Designing a minibinder for a Comamonas DUF3630 protein

The target is a DUF3630 family protein from Comamonas, or possibly one domain of it. Its site consists of strands and neighbouring loop and helix residues, mixing hydrophobic side chains with polar and charged ones.

Target sequence: MLDYLDFDTSDDGEGCTSLDAMAYAKAAHWPALLTEVTQLLAWCSNAFGTPGPLEDGHAWDLDLQLQSDAGDALDVQWDARGRLLLAPDAAQHSALQLSLTLSGPDPFAQQVLQQFVGESP

Starting minibinder, 68 residues: LLSVEEISALLRQELPRAQGEEAARELAARRFGARVEFVSDHRVEIEVRDPRTGRYERFSWTFLDADN

The predicted pose of the binder on its target:
Amino acid sequence: MLDYLDFDTSDDGEGCTSLDAMAYAKAAHWPALLTEVTQLLAWCSNAFGTPGPLEDGHAWDLDLQLQSDAGDALDVQWDARGRLLLAPDAAQHSALQLSLTLSGPDPFAQQVLQQFVGESP
Amino acid sequence: LLSVEEISALLRQELPRAQGEEAARELAARRFGARVEFVSDHRVEIEVRDPRTGRYERFSWTFLDADN
């Protein structure tokens, strides 16, 4: 179950569903938020393999964005070994914004929601 | 005209700077025609009217500003 993130769900009209989550956090909360993100992405990677473009044979894709409080883009990467790698200058900011999009066929999105949000409608 | 996405992004930049929930709601309504609801101590819902279509779009936003 997710303690912090909420998903907004949307269809792209091409048979895929996107789960979008957005967060603002002051530095004191960042470790807990990043732990939740790591748990989410690690589960997806274990269940569905490496993320990437669906046209290349992947079961799901990931878009992960990090911004400073002022809106400047900061580097963030998901390591296939289960680590979030943040730019060194991320620690200089008192607050950060994170955007996370998981996308894939409906069965992928349904399983993520079932695993982390609870019972399916 | 600003898109719903642009309005949402601007709100997420400005709301942390508002001094309290009432100021945040007033800022959203006055400057963007948007509704903001503080659902819990870390969850915010933002409702924006798309000026092109008249449809309302709802966004969930995790807002971890307080110590607890």
């Amino acid at each position: 179950m997710l303690d912090y993130l909420d998903f907004d769900t949307s269809d792209d009209g091409e048979g895929c569903t996107s789960l979008d989550a957005m967060a603002y956090a002051k530095a004191a909360h960042w470790p807990a938020l990043l732990t939740e993100v790591t748990q989410l992405l690690a589960w997806c990677s274990n269940a569905f393999g490496t993320p990437g473009p669906l046209e290349d044979g992947h079961a799901w894709d990931l878009d992960l964005q990090l911004q400073s409080d002022a809106g400047d883009a900061l580097d963030v990467q998901w390591d296939a070994r289960g680590r979030l790698l943040l730019a060194p200058d991320a620690a200089q900011h008192s607050a950060l914004q994170l955007s996370l999009t998981l996308s894939g066929p409906d069965p992928f999105a349904q399983q993520v929601l079932q695993q982390f949000v609870g019972e399916s409608p | 005209l600003l898109s719903v996405e642009e309005i949402s992004a601007l709100l997420r930049q400005e709301l942390p700077r508002a001094q309290g929930e009432e100021a945040a709601r007033e800022l959203a309504a006055r400057r963007f025609g948007a509704r903001v609801e503080f659902v819990s101590d870390h969850r915010v819902e933002i409702e924006v009217r798309d000026p092109r279509t008249g449809r309302y779009e709802r966004f969930s936003w995790t807002f971890l500003d307080a110590d607890n």

Every structure here is computed, and every gain or loss in binding is a model's estimate rather than a measurement.

The binder's third strand pairs with the target's backbone at Met22, Tyr24 and Lys26, while its first helix rests against the target's Met22 and Tyr24. Each candidate makes replacements in the incumbent, the best design so far, which is initially the starting design.

1. What comes of alanine in place of Leu27, a residue of the binder's second helix with no consistent target contact? The candidate comes out far behind in the prediction, with no dependable placement on the target. Interface contacts do not explain this, though leucine may support the binder's own fold.

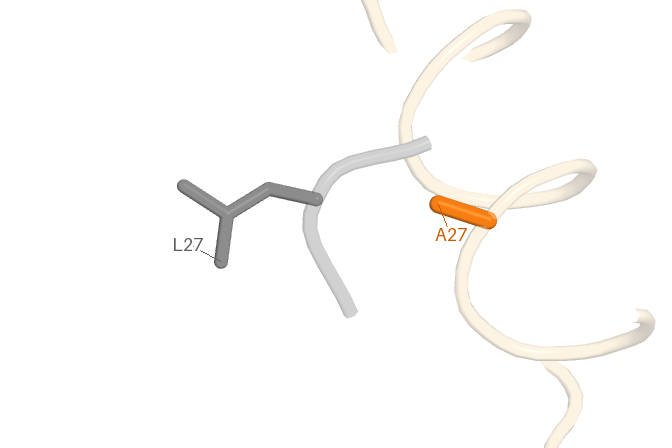
Alanine (orange) in place of Leu27 (gray), overlaid on the incumbent's pose, with target residues, blue in close-ups, too distant to appear. Throughout, dashed lines are the polar contacts of just the one model drawn; the discussion ignores those that don't recur across predictions.

2. How about lysine in place of Arg12 and valine in place of Pro16, both in the first helix? Arg12 lies against the target's Met22 and hydrogen-bonds through its backbone to the target's Gln97, while Pro16 touches the target's Tyr24. The pair falls far behind, and its position is uncertain. Either replacement could disturb the helix's fit.

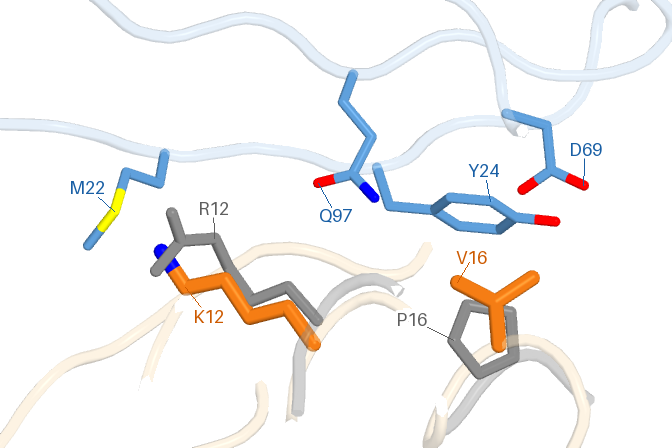
Lysine in place of Arg12 and valine in place of Pro16, overlaid on the incumbent's pose near the target's Met22, Tyr24 and Gln97.

3. What does alanine do in place of Leu64? This third-strand leucine nestles against the target's Tyr4, Ala25 and His29 and pairs with the target's backbone at Tyr24 and Lys26. The prediction puts alanine far behind and finds no reliable arrangement. A methyl group probably leaves too much space unfilled.

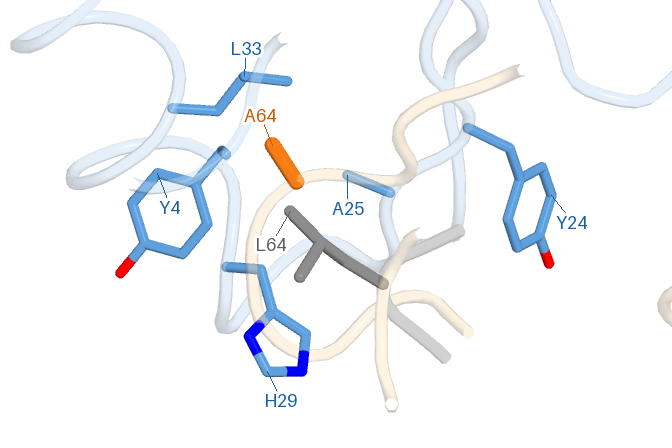
Alanine in place of Leu64, overlaid on the incumbent's pose near the target's Tyr4, Ala25 and His29.

4. How does asparagine fare in place of His42, a loop residue that touches the target's Tyr4 and hydrogen-bonds to the target's backbone at Asp3? It comes out far behind, without a trustworthy complex. Asparagine can form hydrogen bonds too, so the ring's shape or reach may be what matters.

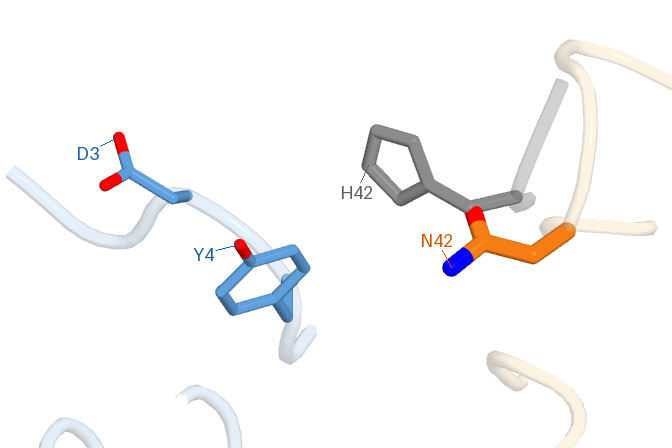
Asparagine in place of His42, overlaid on the incumbent's pose beside the target's Asp3 and Tyr4.

5. What about phenylalanine in place of Leu64, which sits among the target's Tyr4, Ala25 and His29? This candidate lands far behind, its docking uncertain. Hydrophobicity alone seems insufficient, and the rigid ring may be too bulky here.

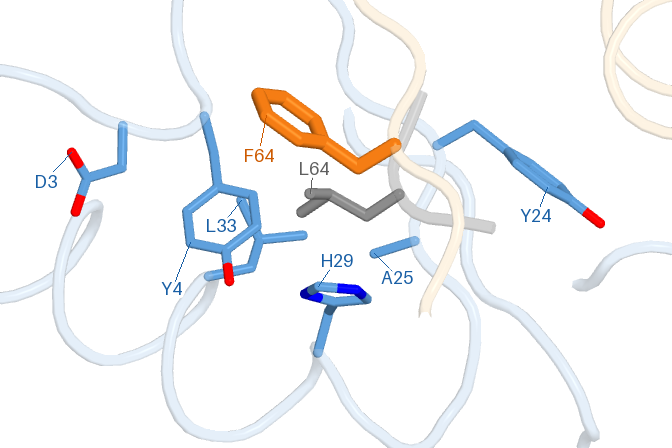
Phenylalanine in place of Leu64, near the target's Tyr4, Ala25 and His29.

6. What follows from serine in place of Thr62? This third-strand threonine touches the target's Tyr4 and Ala23, hydrogen-bonds to that tyrosine's backbone, and pairs with the target's backbone at Met22 and Tyr24. Serine is far behind in the prediction, which cannot place it firmly. It keeps the hydroxyl but lacks the methyl group, suggesting that threonine's packing or its preference for strands is important.

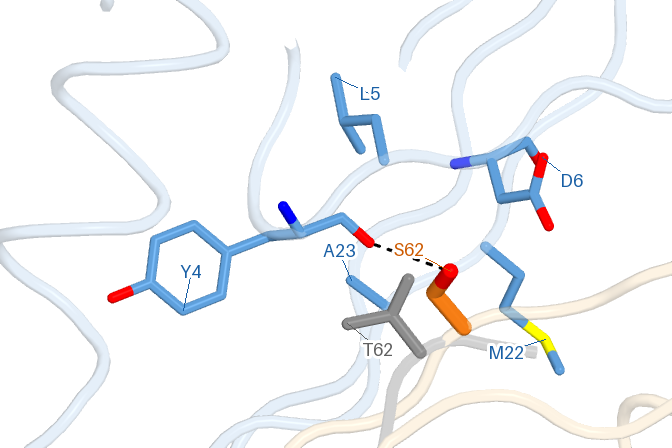
Serine in place of Thr62, near the target's Tyr4, Met22 and Ala23.

7. Where does aspartate in place of His42, the loop's contact with the target's Asp3 and Tyr4, leave the design? It ends up far behind, with no settled orientation. As with asparagine, losing the ring is a plausible cause, and a negative charge near the target's Asp3 may add to the cost.

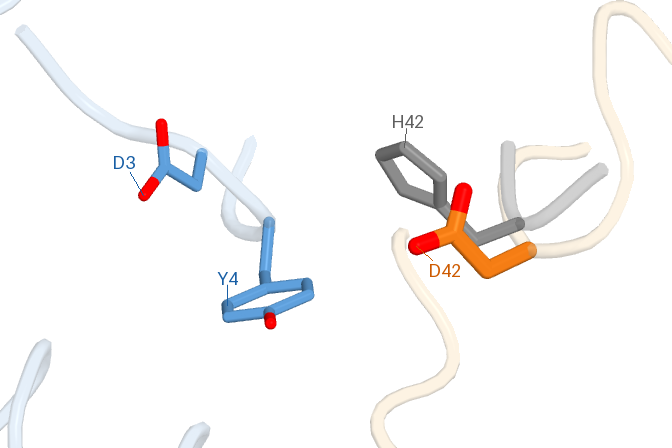
Aspartate in place of His42, overlaid on the incumbent's pose beside the target's Asp3 and Tyr4.

8. What happens with tyrosine in place of Ser60 and glutamate in place of Thr62? Ser60 touches the target's Asp6 and hydrogen-bonds to its Asp8, while Thr62 fits against the target's Tyr4 and Ala23. Together they come out far behind, leaving the complex unresolved. Either larger side chain might crowd the paired strands.

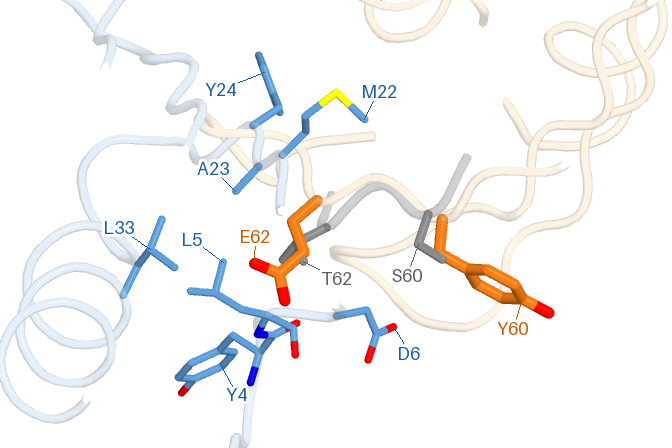
Tyrosine in place of Ser60 and glutamate in place of Thr62, overlaid on the incumbent's pose near the target's Tyr4, Asp6 and Ala23.

9. How does tyrosine fare in place of Glu45, a second-strand residue with no consistent target contact? It comes out ahead in the prediction, and the candidate becomes the incumbent. Tyr45 only grazes the target's Asp6, so contacts explain little. Removing a negative charge near that aspartate may ease repulsion.

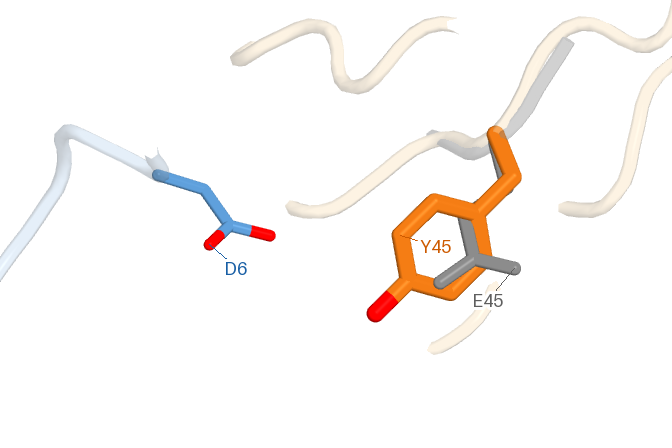
Tyrosine in place of Glu45, beside the target's Asp6.

10. What about asparagine in place of Arg58 and serine in place of Asn68? Arg58, in the third strand, brushes the target's Asp8, and the terminal Asn68 has no regular partner. The candidate comes out behind and is dropped. Asn58 still brushes that aspartate and Ser68 grazes the target's His29, but the binder's Ser60 loses its side-chain hydrogen bond to the target's Asp8. That loss, or the removal of positive charge near an acidic patch, may be responsible.

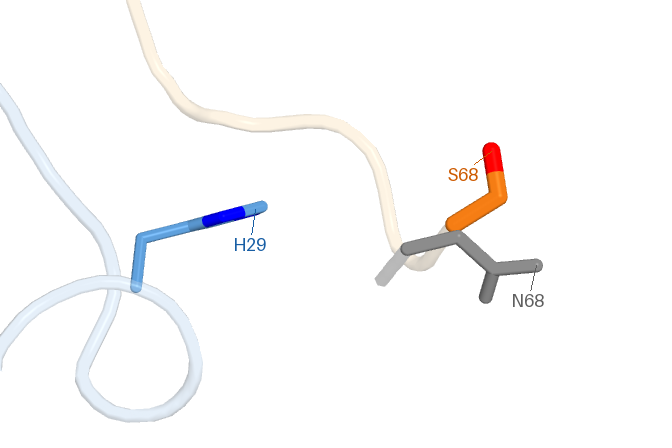
Serine in place of Asn68, beside the target's His29.

11. What comes of isoleucine in place of Ser8 and tyrosine in place of Trp61? Ser8, in the first helix, makes no lasting target contact, while Trp61, in the third strand, covers the target's Met22, Ala23 and Tyr24. The prediction puts this pair ahead, and both join Tyr45 in the incumbent. Ile8 reaches the target's Met22, and Tyr61 keeps tryptophan's packing partners while hydrogen-bonding to the target's Gln97. The binder's Arg12 gains hydrogen bonds to the target's Gln97, Ser99 and Leu98 backbone, although its Asp65 stops packing against the target's Lys26. Added hydrophobic cover and polar bonding probably help, but neither replacement can be credited alone.

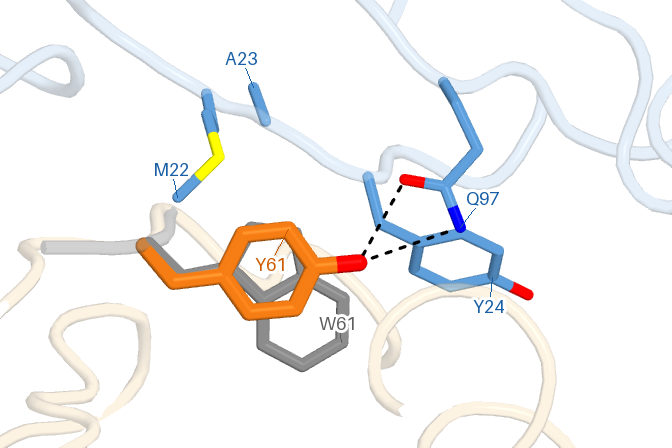
Tyrosine in place of Trp61, near the target's Met22, Ala23, Tyr24 and Gln97.

12. How do glutamate in place of Arg35 and serine in place of Thr62 compare? Arg35, in the first strand, has no stable target contact, whereas Thr62 meets the target's Tyr4 and Ala23. They fall far behind the incumbent, with no reliable docking. Serine alone is costly in candidate 6, so it may suffice to explain this.

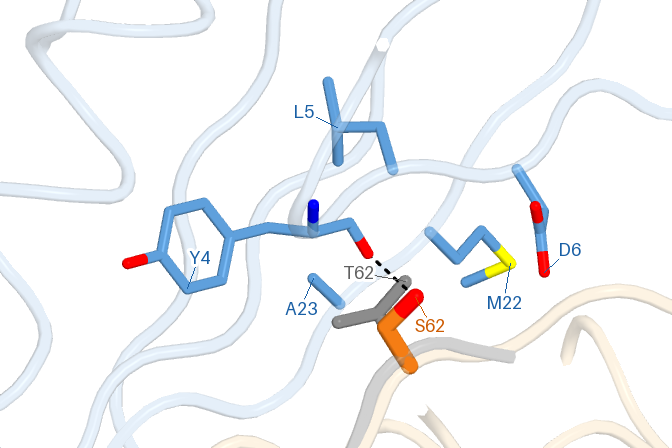
Serine in place of Thr62, near the target's Tyr4, Met22 and Ala23.

13. What happens with leucine in place of Ile8 and lysine in place of Tyr61? Both existing residues touch the target's Met22, and Tyr61 also contacts the target's Ala23, Tyr24 and Gln97. The candidate comes out far behind, and its placement is doubtful. Losing the aromatic ring is a likely cause, though leucine's different branching could contribute.

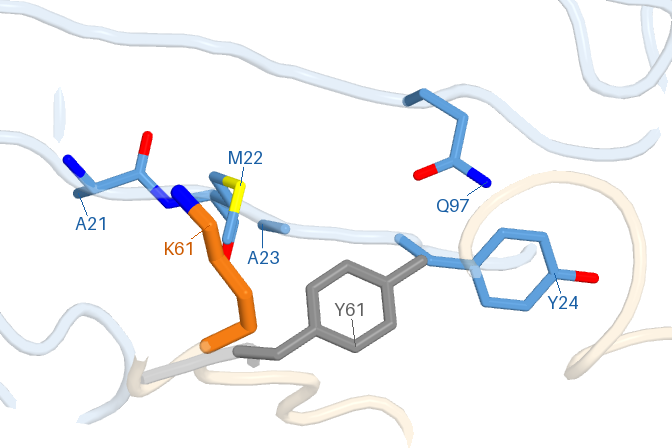
Lysine in place of Tyr61, overlaid on the incumbent's pose near the target's Met22, Tyr24 and Gln97.

14. What does glutamine do in place of Phe63, the third-strand residue resting against the target's Tyr24? It leaves the design far behind in the prediction, without a clear binding arrangement. A flexible amide is probably a poor substitute for contact between aromatic rings.

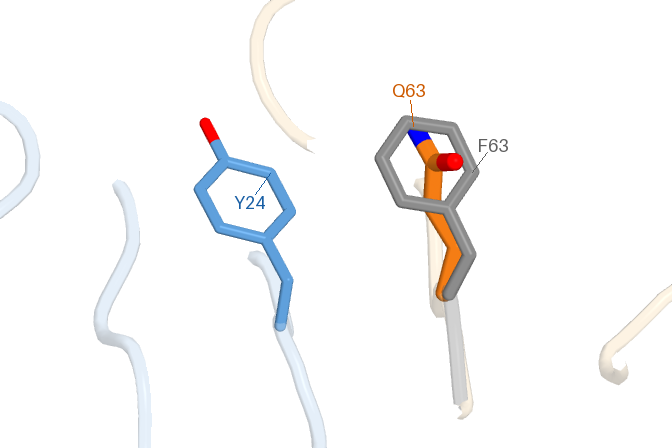
Glutamine in place of Phe63, beside the target's Tyr24.

15. How about tyrosine in place of both Leu64 and Asp67? Leu64 contacts the target's Tyr4, Ala25 and His29, while Asp67, in the tail, skims the target's Lys26. The result is far behind, with an uncertain complex. Crowding at position 64 would agree with the phenylalanine result, but the tail's share is unknown.

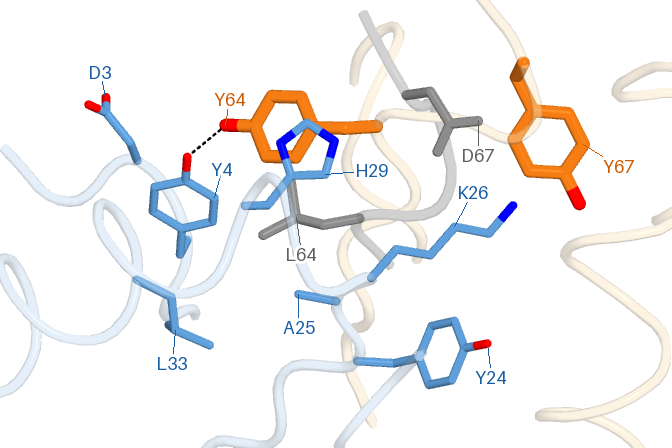
Tyrosines in place of Leu64 and Asp67, near the target's Tyr4, Ala25, Lys26 and His29.

16. How does glutamine fare in place of Ser60, which touches the target's Asp6 and uses both backbone and side chain to hydrogen-bond to the target's Asp8? The prediction puts it far behind and offers no dependable geometry. Although polar, glutamine is probably too long to reproduce serine's close fit.

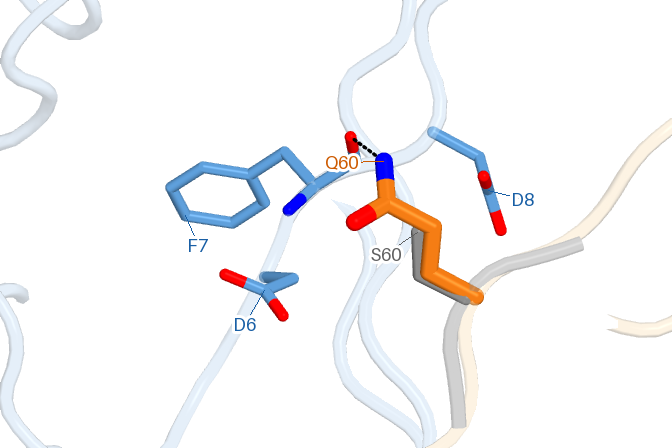
Glutamine in place of Ser60, beside the target's Asp6, Phe7 and Asp8.

17. What follows from asparagine in place of Pro16 and leucine in place of Phe59? Pro16 meets the target's Tyr24, and Phe59, in the third strand, meets the target's Met22. This pair comes out far behind, lacking a firm position. Either may weaken hydrophobic packing, and their effects cannot be separated.

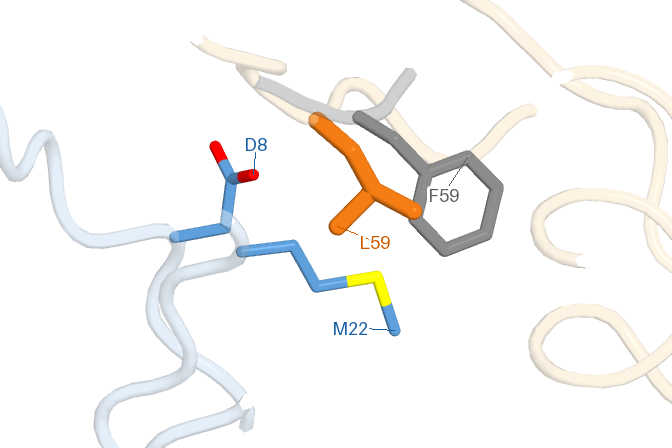
Leucine in place of Phe59, near the target's Asp8 and Met22.

18. What about leucine in place of Arg12 and lysine in place of Tyr61? Arg12 touches the target's Met22 and hydrogen-bonds to its Gln97, Leu98 and Ser99, while Tyr61 contacts the target's Met22, Ala23, Tyr24 and Gln97. The candidate lands far behind. Leu12 retains only the contact with the target's Met22, and Lys61 merely grazes that residue and the target's Asp8. The binder's Ile8 and Phe59 lose their packing against the methionine, and its Ser60 loses the backbone bond to the aspartate. New hydrogen bonds link the binder's Ala9, Arg17 and Ser60 to the target's Gln97, Asp69 and Asp6, respectively, but apparently cannot repay these losses.

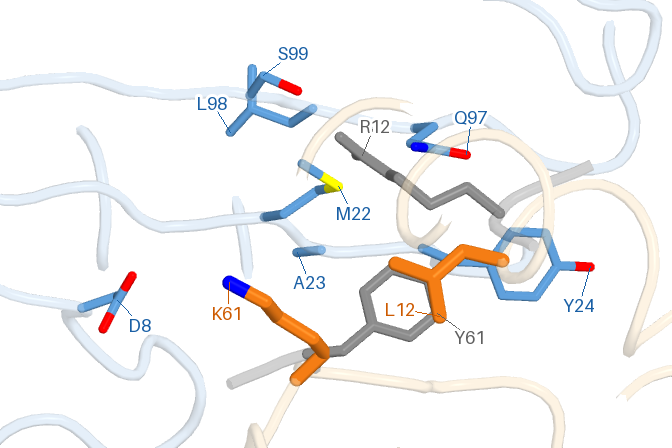
Leucine in place of Arg12 and lysine in place of Tyr61, near the target's Asp8, Met22, Gln97, Leu98 and Ser99.

19. What does aspartate do in place of Leu64, amid the target's Tyr4, Ala25 and His29? It comes out far behind, with no convincing placement. A short, charged side chain probably fills this largely hydrophobic space poorly and is costly to withdraw from water.

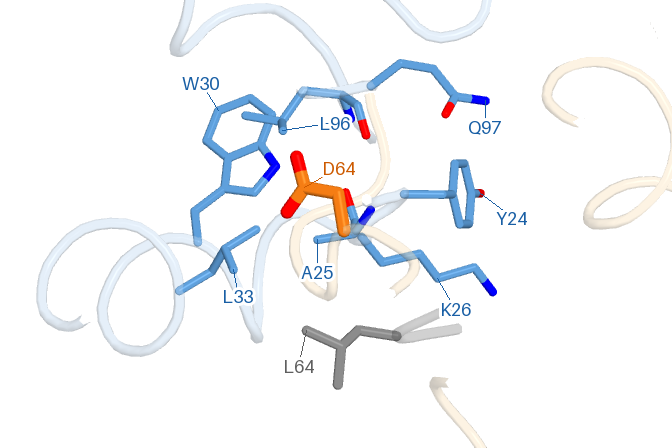
Aspartate in place of Leu64, overlaid on the incumbent's pose near the target's Tyr24, Ala25 and Lys26.

The best design overall is candidate 11, carrying isoleucine in place of Ser8 and tyrosine in place of both Glu45 and Trp61. It comes out far ahead of the start in the prediction, and its interface is modelled with confidence.

Final sequence: LLSVEEIIALLRQELPRAQGEEAARELAARRFGARVEFVSDHRVYIEVRDPRTGRYERFSYTFLDADN

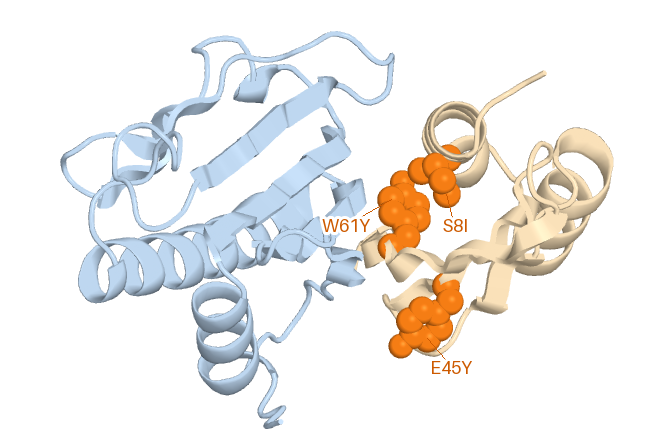
The final complex, with the target pale blue, the binder pale orange and the side chains that differ from the start as orange spheres.

The predictions favor a binder strand that pairs with the target's backbone at Met22, Tyr24 and Lys26 and carries closely fitting side chains. Single replacements support a small serine at binder position 60 beside the target's Asp8, a branched threonine at 62 against the target's Tyr4 and Ala23, and an aromatic ring at 63 on the target's Tyr24. They also support a medium-sized hydrophobic leucine at 64 and a histidine at 42, both against the target's Tyr4.

Around the target's Met22, the evidence comes from paired replacements and is less specific. The favored arrangement surrounds it with the binder's Ile8, Arg12, Phe59 and Tyr61, with the arginine and tyrosine also hydrogen-bonding to the target's Gln97, and keeps the binder's Pro16 on the target's Tyr24. Near the target's Asp6, tyrosine is preferred to glutamate at binder position 45.

In the binder, the predictions discourage enlarging Ser60, trimming Thr62, trading the rings at 42, 61 or 63 for polar chains, and making Leu64 smaller, aromatic or charged. Residues away from the interface also deserve care, since shortening Leu27 carries a large predicted cost.